The starting design is a 68-residue minibinder that lays two helices across a strand-and-loop surface of a bacterial Rieske domain-containing protein. The binding outcomes discussed here are predictions, and the complexes behind them are models rather than measured structures.

Target sequence: MRQASVLPYLVLAGMGMLAMASSCRKPTTGGVPPVSVDISINVNNPAYADLAVTGGWLYLSGGSQGLIVYRSGPSDFVALDRHCTYQTANLCRVHVDSSQVIARDTTCCGSAFLITDGSLVQGPAALNLQRYSTSFNGTVLRIFN

Starting binder: NSLAERIRKILMRILKHILLRVVFIIKKIAKEKGSEEFGRKSIRIAIKIYKILEKIVEKIVKFVKENQ

In silico complex, binder last:
Amino acid sequence: MRQASVLPYLVLAGMGMLAMASSCRKPTTGGVPPVSVDISINVNNPAYADLAVTGGWLYLSGGSQGLIVYRSGPSDFVALDRHCTYQTANLCRVHVDSSQVIARDTTCCGSAFLITDGSLVQGPAALNLQRYSTSFNGTVLRIFN
Amino acid sequence: NSLAERIRKILMRILKHILLRVVFIIKKIAKEKGSEEFGRKSIRIAIKIYKILEKIVEKIVKFVKENQ
């Protein structure tokens, strides 16, 4: 009676705690939500003229909170999600500042990142910006994951 | 107005180029040292210096506007 009547309750309580622990873990607590990205742009289109030269950048729609696209070389591009990596559930967005090199979360936490590779410069964020894959054939830039 | 804005554009372009070069050098050194913390701290210092230079550019632009 002692052990038999308590054991079923301990097993059920243990299973309940495991289920709650498993369900409490959200994929967005540590990073930017996964969003499908597959965008192709022609860099000769006047709408994308800022990408015609190395060091140029522009905003695109797409990803979780929009994209920063930066041309790092003649055939090299960087595509970053603008979703600030601090407390990602707040959906805070980074903005390129007057330096044209730094993207900063001016509306929420003040974290700063390089647009050259998305790397963290200043907290409270602790993760780099989400970066997407790029390919370039000399005319068309493809941004994808 | 037009002269002052042209001067702003030239000076800010020079500052951007310098900052990009400094960041590149810092990232290279940090990678060779295996120290991301050194890289972040050094870049923050470079940004502080950049902000001082940006203020100087704004003073130059203001002087140009006031002396036209």

On helix 1, K16 hydrogen-bonds to the backbone of target G55 and rests on Q100. L19 and L20 cover target V101, V23 meets target L114, and K27 reaches target L114, D117 and S119. On helix 2, R40, I43 and R44 gather around target V121, while I47 sits on target I102. Further along, Y50, K51 and E54 meet target S99, D97 and S98, respectively. Mutations always refer to the binder, and each variant is built on and compared with the incumbent, the best design so far.

L19M is predicted to diminish binding sharply. Methionine lies against target V101 just as leucine does, so the contacts don't explain the drop. Perhaps the branched, less flexible leucine fits this spot more snugly.

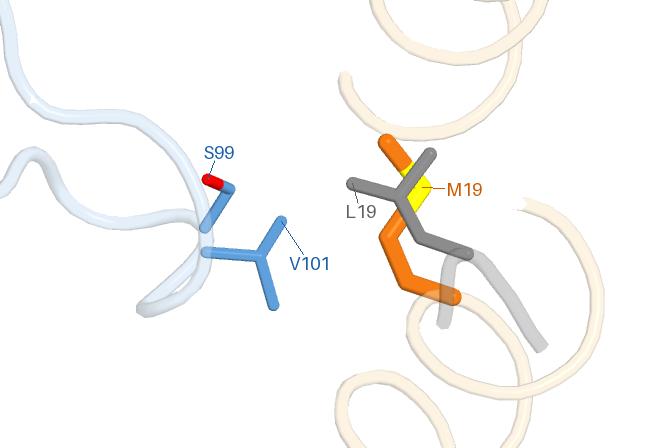
L19M beside target S99 and V101, with the old side chain gray, the new one orange and target residues blue. These views use one predicted model apiece and draw its polar contacts as dashes; only those that persist from model to model count as bonds in the text.

L19N+V23S+K27Q is predicted to destabilize the complex severely, and the model cannot place the binder reliably. Polar side chains replace the hydrophobic cover over target V101 and L114, and the charge that pairs with target D117 disappears. Any of these could be responsible.

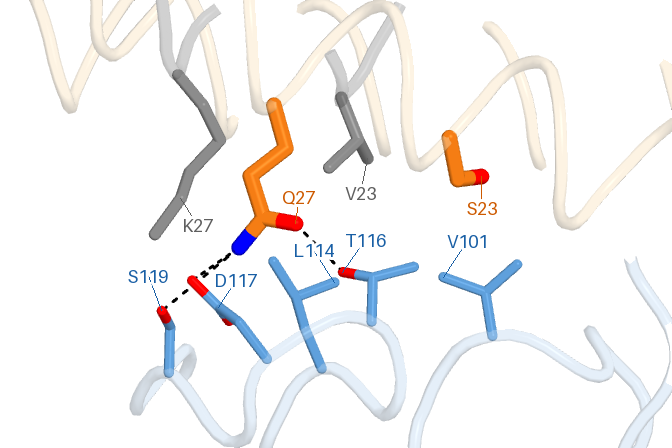
K27Q and V23S near target V101, L114, D117 and S119.

G39R is expected to reduce affinity substantially. Glycine has no lasting contact, whereas arginine hydrogen-bonds to target S119 and the backbone of L120. Meanwhile, binder K27 loses its own bond to S119 and its packing against target L114. The two long cations may be competing for one patch, though that exchange does not by itself account for the result.

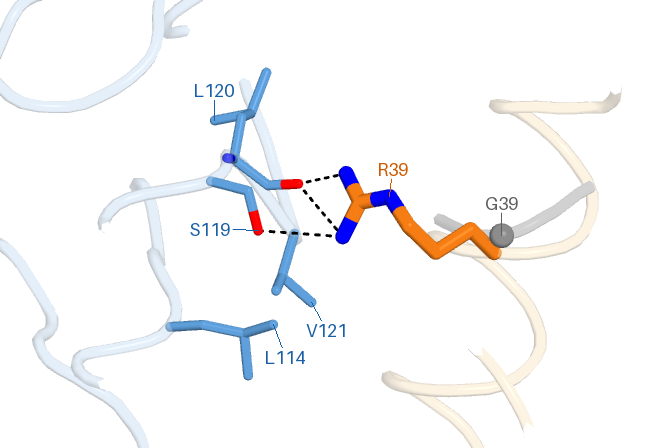
G39R with target L114, S119, L120 and V121.

On its own, K27L is predicted to be strongly deleterious, leaving no dependable binding geometry. Leucine could in principle pack against target L114, but it cannot reproduce lysine's salt bridge to D117 or its hydrogen bond to S119. This suggests that the charged tip matters here.

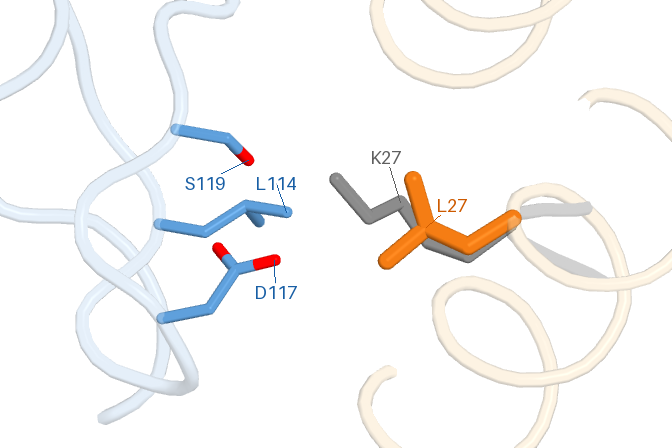
K27L superimposed on the earlier design's pose, near target L114, D117 and S119.

With L20R+K27N+R44Y, the complex is predicted to be greatly destabilized, and its arrangement becomes uncertain. A charge replaces the leucine on target V101, the partner for target D117 is removed, and a rigid ring replaces the arginine that bonds to the target's V121 backbone. Their effects cannot be separated.

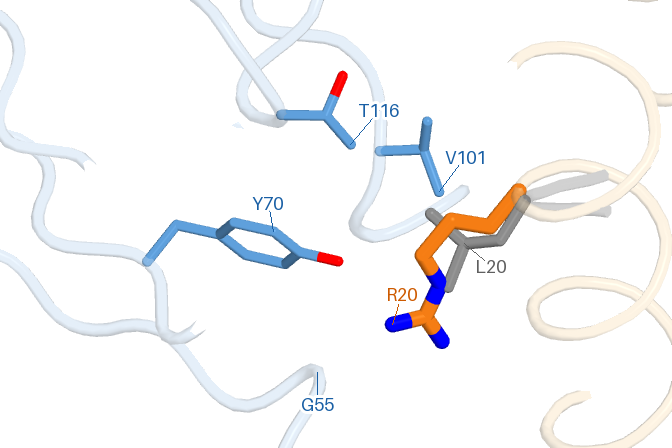
L20R overlaid on the earlier pose, with target G55, Y70, V101 and T116.

L19I+Y50T+K51R is expected to reduce affinity by a wide margin. Isoleucine still touches target V101, but the small threonine loses tyrosine's contact with target S99. R51 keeps the salt bridge to target D97 while bringing its positive charge close to target R104. Lost packing and charge repulsion are both plausible costs.

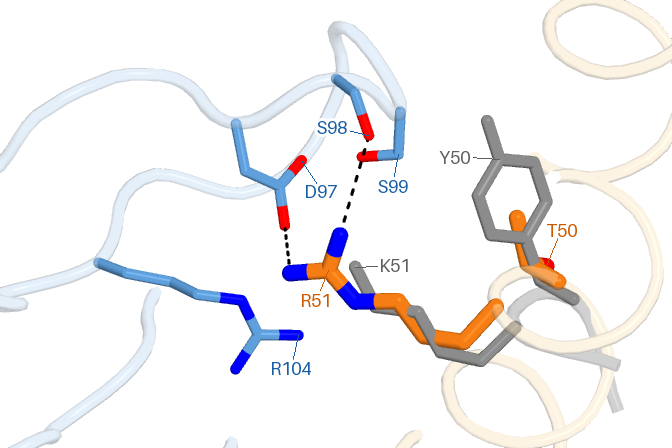
K51R and Y50T facing target D97, S98, S99 and R104.

K16L+L19I+R44M is predicted to diminish binding drastically, and no trustworthy pose emerges. Neither leucine nor methionine has a side-chain hydrogen-bond donor, so the bonds to the target backbone at G55 and V121 cannot be kept. That may be the problem, although the reshaped side chain at binder position 19 could also contribute.

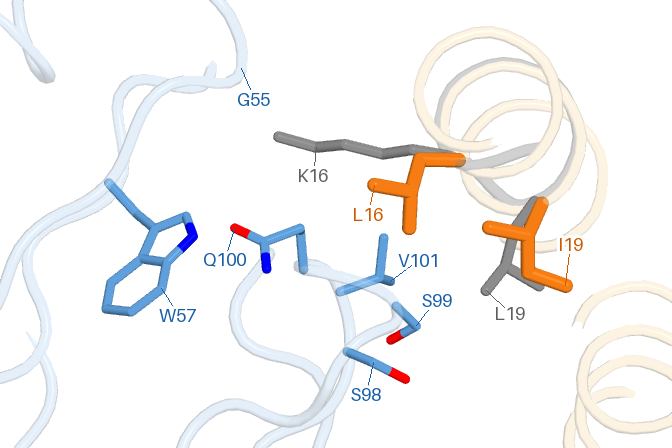
K16L and L19I placed on the earlier pose, near target G55, W57, Q100 and V101.

The single mutation I43E is predicted to destabilize the complex heavily, with the binder no longer settling into a clear position. Isoleucine lies against both L114 and V121 of the target. Burying a carboxylate on those hydrocarbon side chains would mean stripping away its water with little in return, the likely reason for the penalty.

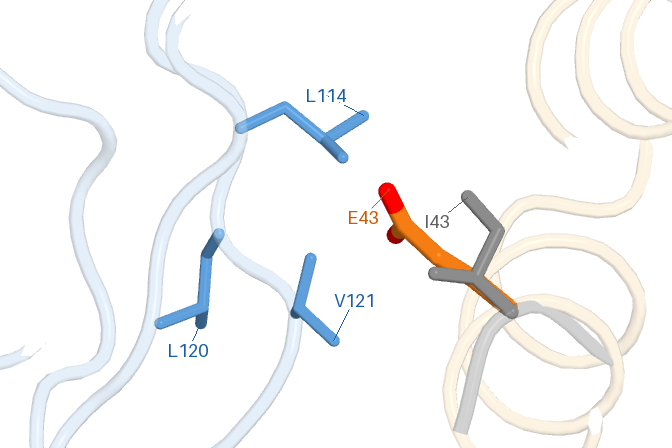
I43E mapped onto the earlier pose, against target L114, L120 and V121.

E54D is predicted to be highly deleterious. Glutamate hydrogen-bonds to target S98, while aspartate makes no persistent contact. The charge is the same and the side chain is just one methylene shorter, so reach appears to be what counts.

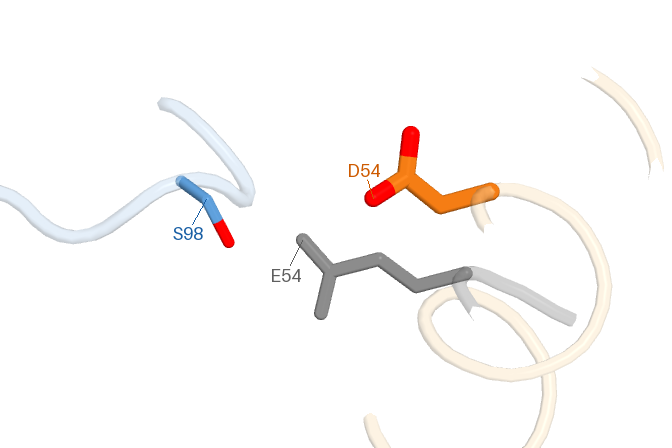
E54D next to target S98.

G39R+R44Q+I47Y is predicted to boost binding, and it becomes the incumbent. R39 bonds to target S119 and the L120 backbone. Q44 preserves the bond to the target's V121 backbone and packs against that residue. Y47 keeps the contact with target I102, adds packing on D97 and R104, and hydrogen-bonds to D97.

Binder K27 again gives up target L114 and S119, exactly as with G39R alone, so that exchange cannot explain the opposite outcomes. The accompanying mutations evidently matter, perhaps by easing the crowding of positive charge on helix 2 or by widening the contact area. No single mutation can take the credit.

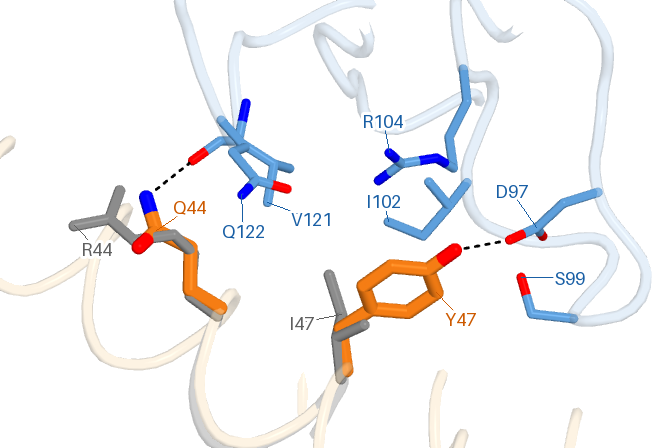
I47Y and R44Q among target D97, I102, R104, V121 and Q122.

Built on this new incumbent, R39Y+R40Y+Y47R is expected to reduce affinity steeply, and the model finds no convincing placement. Two bulky rings replace the flexible arginines along target S119 and L120. At position 47, a positive charge lands where tyrosine covers target I102, near R104. Poor fit and repulsion are both possible.

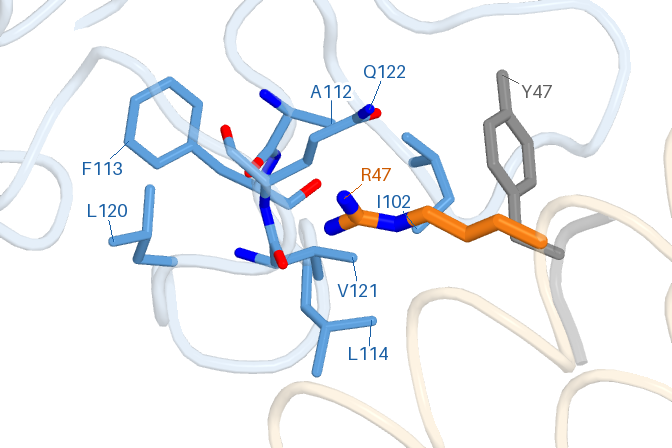
Y47R laid over the earlier pose, with target I102, L114, L120, V121 and Q122.

K16R is predicted to stabilize the complex and is carried forward. Arginine retains lysine's bond to the target's G55 backbone and its packing on Q100, then adds a bond to the Q100 backbone. A guanidinium group can donate hydrogen bonds in several directions, which probably lets it bridge the two sites. The gain comes even though binder Y50 loses a backbone bond to target S98 that the previous incumbent had.

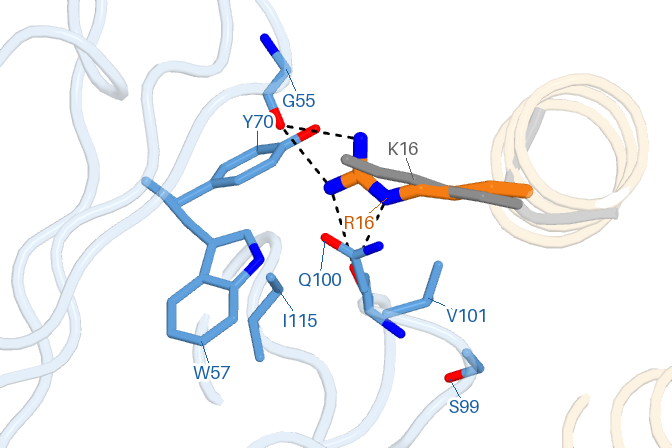
K16R with target G55, W57, Q100 and V101.

Y47L is predicted to be neutral, so the incumbent keeps its tyrosine. Leucine drops both the hydrogen bond and the packing with target D97 but still covers I102. In this background, hydrophobic contact with I102 seems sufficient, and the attractive-looking hydroxyl bond appears to add little.

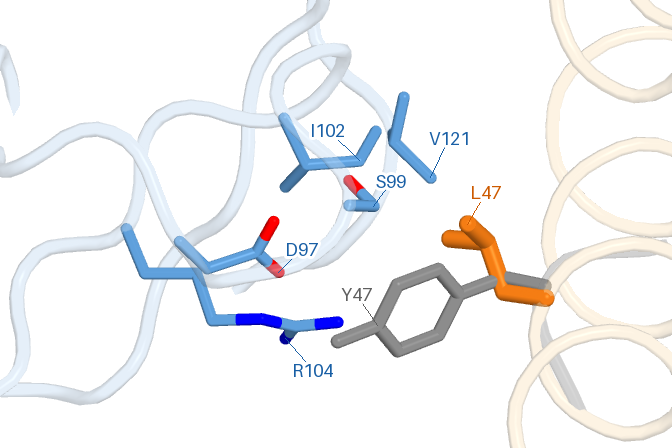
Y47L near target D97, I102 and R104.

For L19Y+L20H+K51M, binding is predicted to diminish greatly, with no well-defined pose. Both leucines on target V101 become larger, more polar rings, which may fit poorly around a small valine. Binder K51 only grazes target S98 in the incumbent, making it a less obvious suspect, but it is not tested separately.

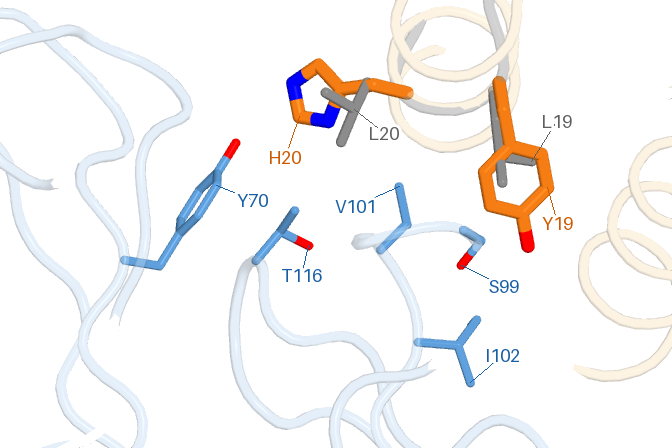
L20H and L19Y superimposed on the earlier pose, around target Y70, V101 and I102.

R16E+L20K+R39K is predicted to be very deleterious. E16 still leans on target Q100, but a carboxylate cannot donate the two backbone hydrogen bonds that arginine makes. K20 puts a charged residue against target Q100 and V101. K39 keeps the bond to target S119 and trades the L120 backbone bond for a salt bridge to D117. Elsewhere, binder K27 gains a bond to target T116, and binder Y47 contacts target R104. These additions apparently fail to offset the costs.

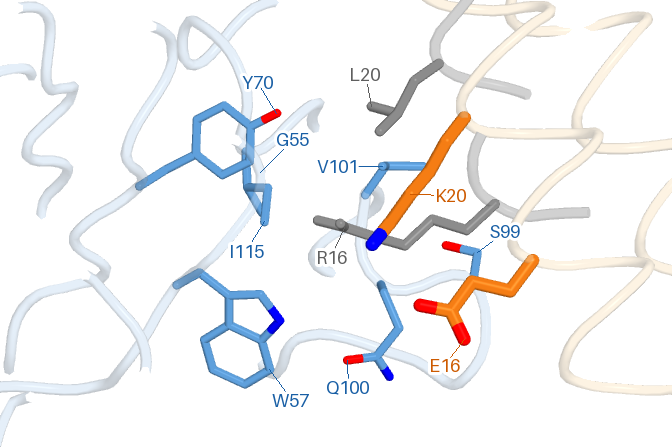
R16E and L20K beside target G55, W57, Q100 and V101.

K27Y+R40K+K51Q is expected to reduce affinity markedly. Y27 packs against target L114 and D117 and hydrogen-bonds to D117 and S119, but the salt bridge is gone. K40 only brushes target L120, where arginine packs against both L120 and V121, and Q51 scarcely reaches target R104.

The effects spread beyond the mutated sites. Binder Y50 gains bonds to target S98 and R16 picks up contact with target S99, but R16 loses both backbone bonds and L19 leaves target V101. The binder may have shifted, gaining local contacts at the expense of more useful ones.

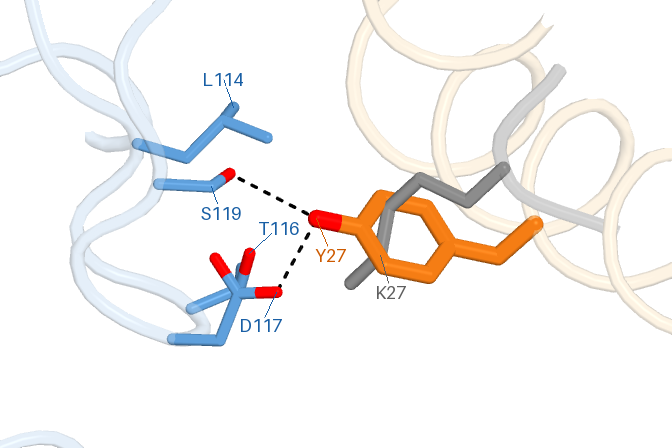
K27Y with target L114, T116, D117 and S119.

Y47L+Y50W+L53M is expected to leave affinity essentially unchanged and is not adopted. L47 again keeps only target I102. Tryptophan spreads over target S98 as well as S99 with no apparent benefit, and binder position 53 has no consistent target contact with either side chain.

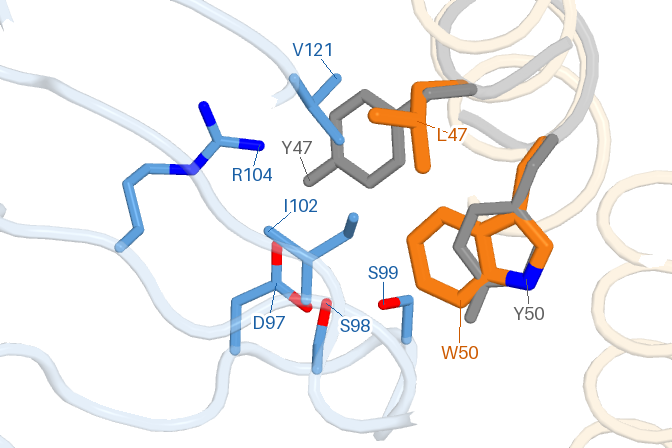
Y47L and Y50W near target D97, S98, S99 and I102.

R39P+R40E+Q44L is predicted to destabilize the complex profoundly, and the docking becomes unreliable. Proline removes the donors for target S119 and L120 and may distort helix 2. Glutamate shortens the side chain lying along target L120 and V121 and reverses its charge, while leucine cannot keep glutamine's bond to the V121 backbone. Which matters most is unresolved.

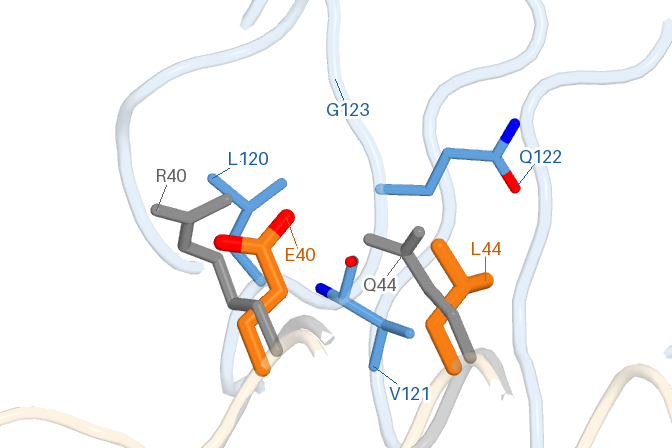
R40E and Q44L overlaid on the earlier pose, along target L120, V121 and Q122.

I7V+Y47L+Y50F is predicted to be about neutral, and the incumbent stays. Binder position 7 makes no regular contact, L47 rests on target I102, and phenylalanine packs on target S99 as tyrosine does. The ring at position 50 therefore seems more relevant than its hydroxyl.

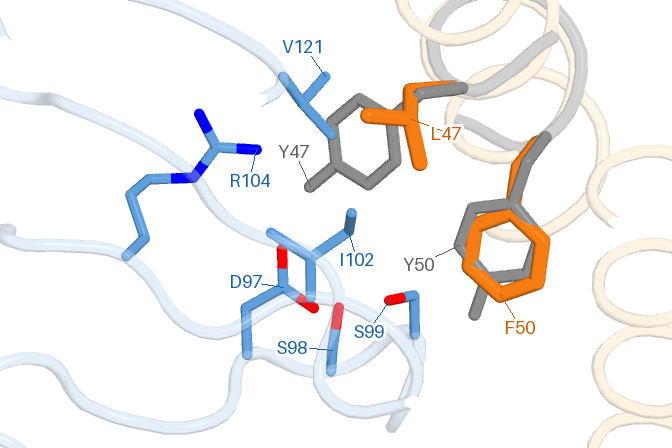
Y47L and Y50F with target D97, S98, S99 and I102.

The best design overall carries K16R+G39R+R44Q+I47Y. It is predicted to bind far better than the start, and its interface is modeled with confidence.

Final binder: NSLAERIRKILMRILRHILLRVVFIIKKIAKEKGSEEFRRKSIQIAYKIYKILEKIVEKIVKFVKENQ

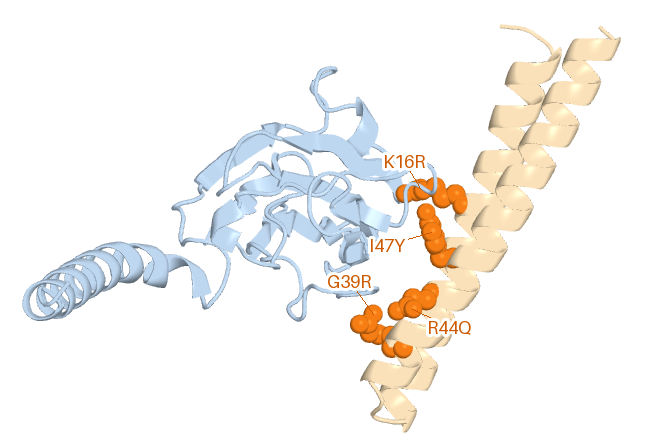
The whole final complex, with the target pale blue, the binder pale orange and the side chains that differ from the start shown as orange spheres.

For this target, the predictions favor a hydrophobic center: leucines at binder positions 19 and 20 over target V101, valine at 23 on L114, and isoleucine at 43 against L114 and V121. Position 47 accepts tyrosine or leucine over target I102, and position 50 appears to accept any of the three aromatics tried against S99. The evidence for 20, 23 and 50 comes only from combined mutations.

Around that center, they favor polar side chains with enough reach: arginine at 16 for the target's G55 and Q100 backbone, lysine at 27 for D117, and glutamate at 54 for S98. The best design also keeps R40 along target L120 and V121, and uses R39 for target S119 and L120 and Q44 for the V121 backbone. R39 is favored only as introduced together with R44Q+I47Y.

The predictions argue against putting charge on the hydrophobic patch, removing the partner for target D117, or dropping the donors to the target backbone. Even conservative swaps such as L19M and E54D are predicted to be costly, and extra contacts are no guarantee of better predicted binding.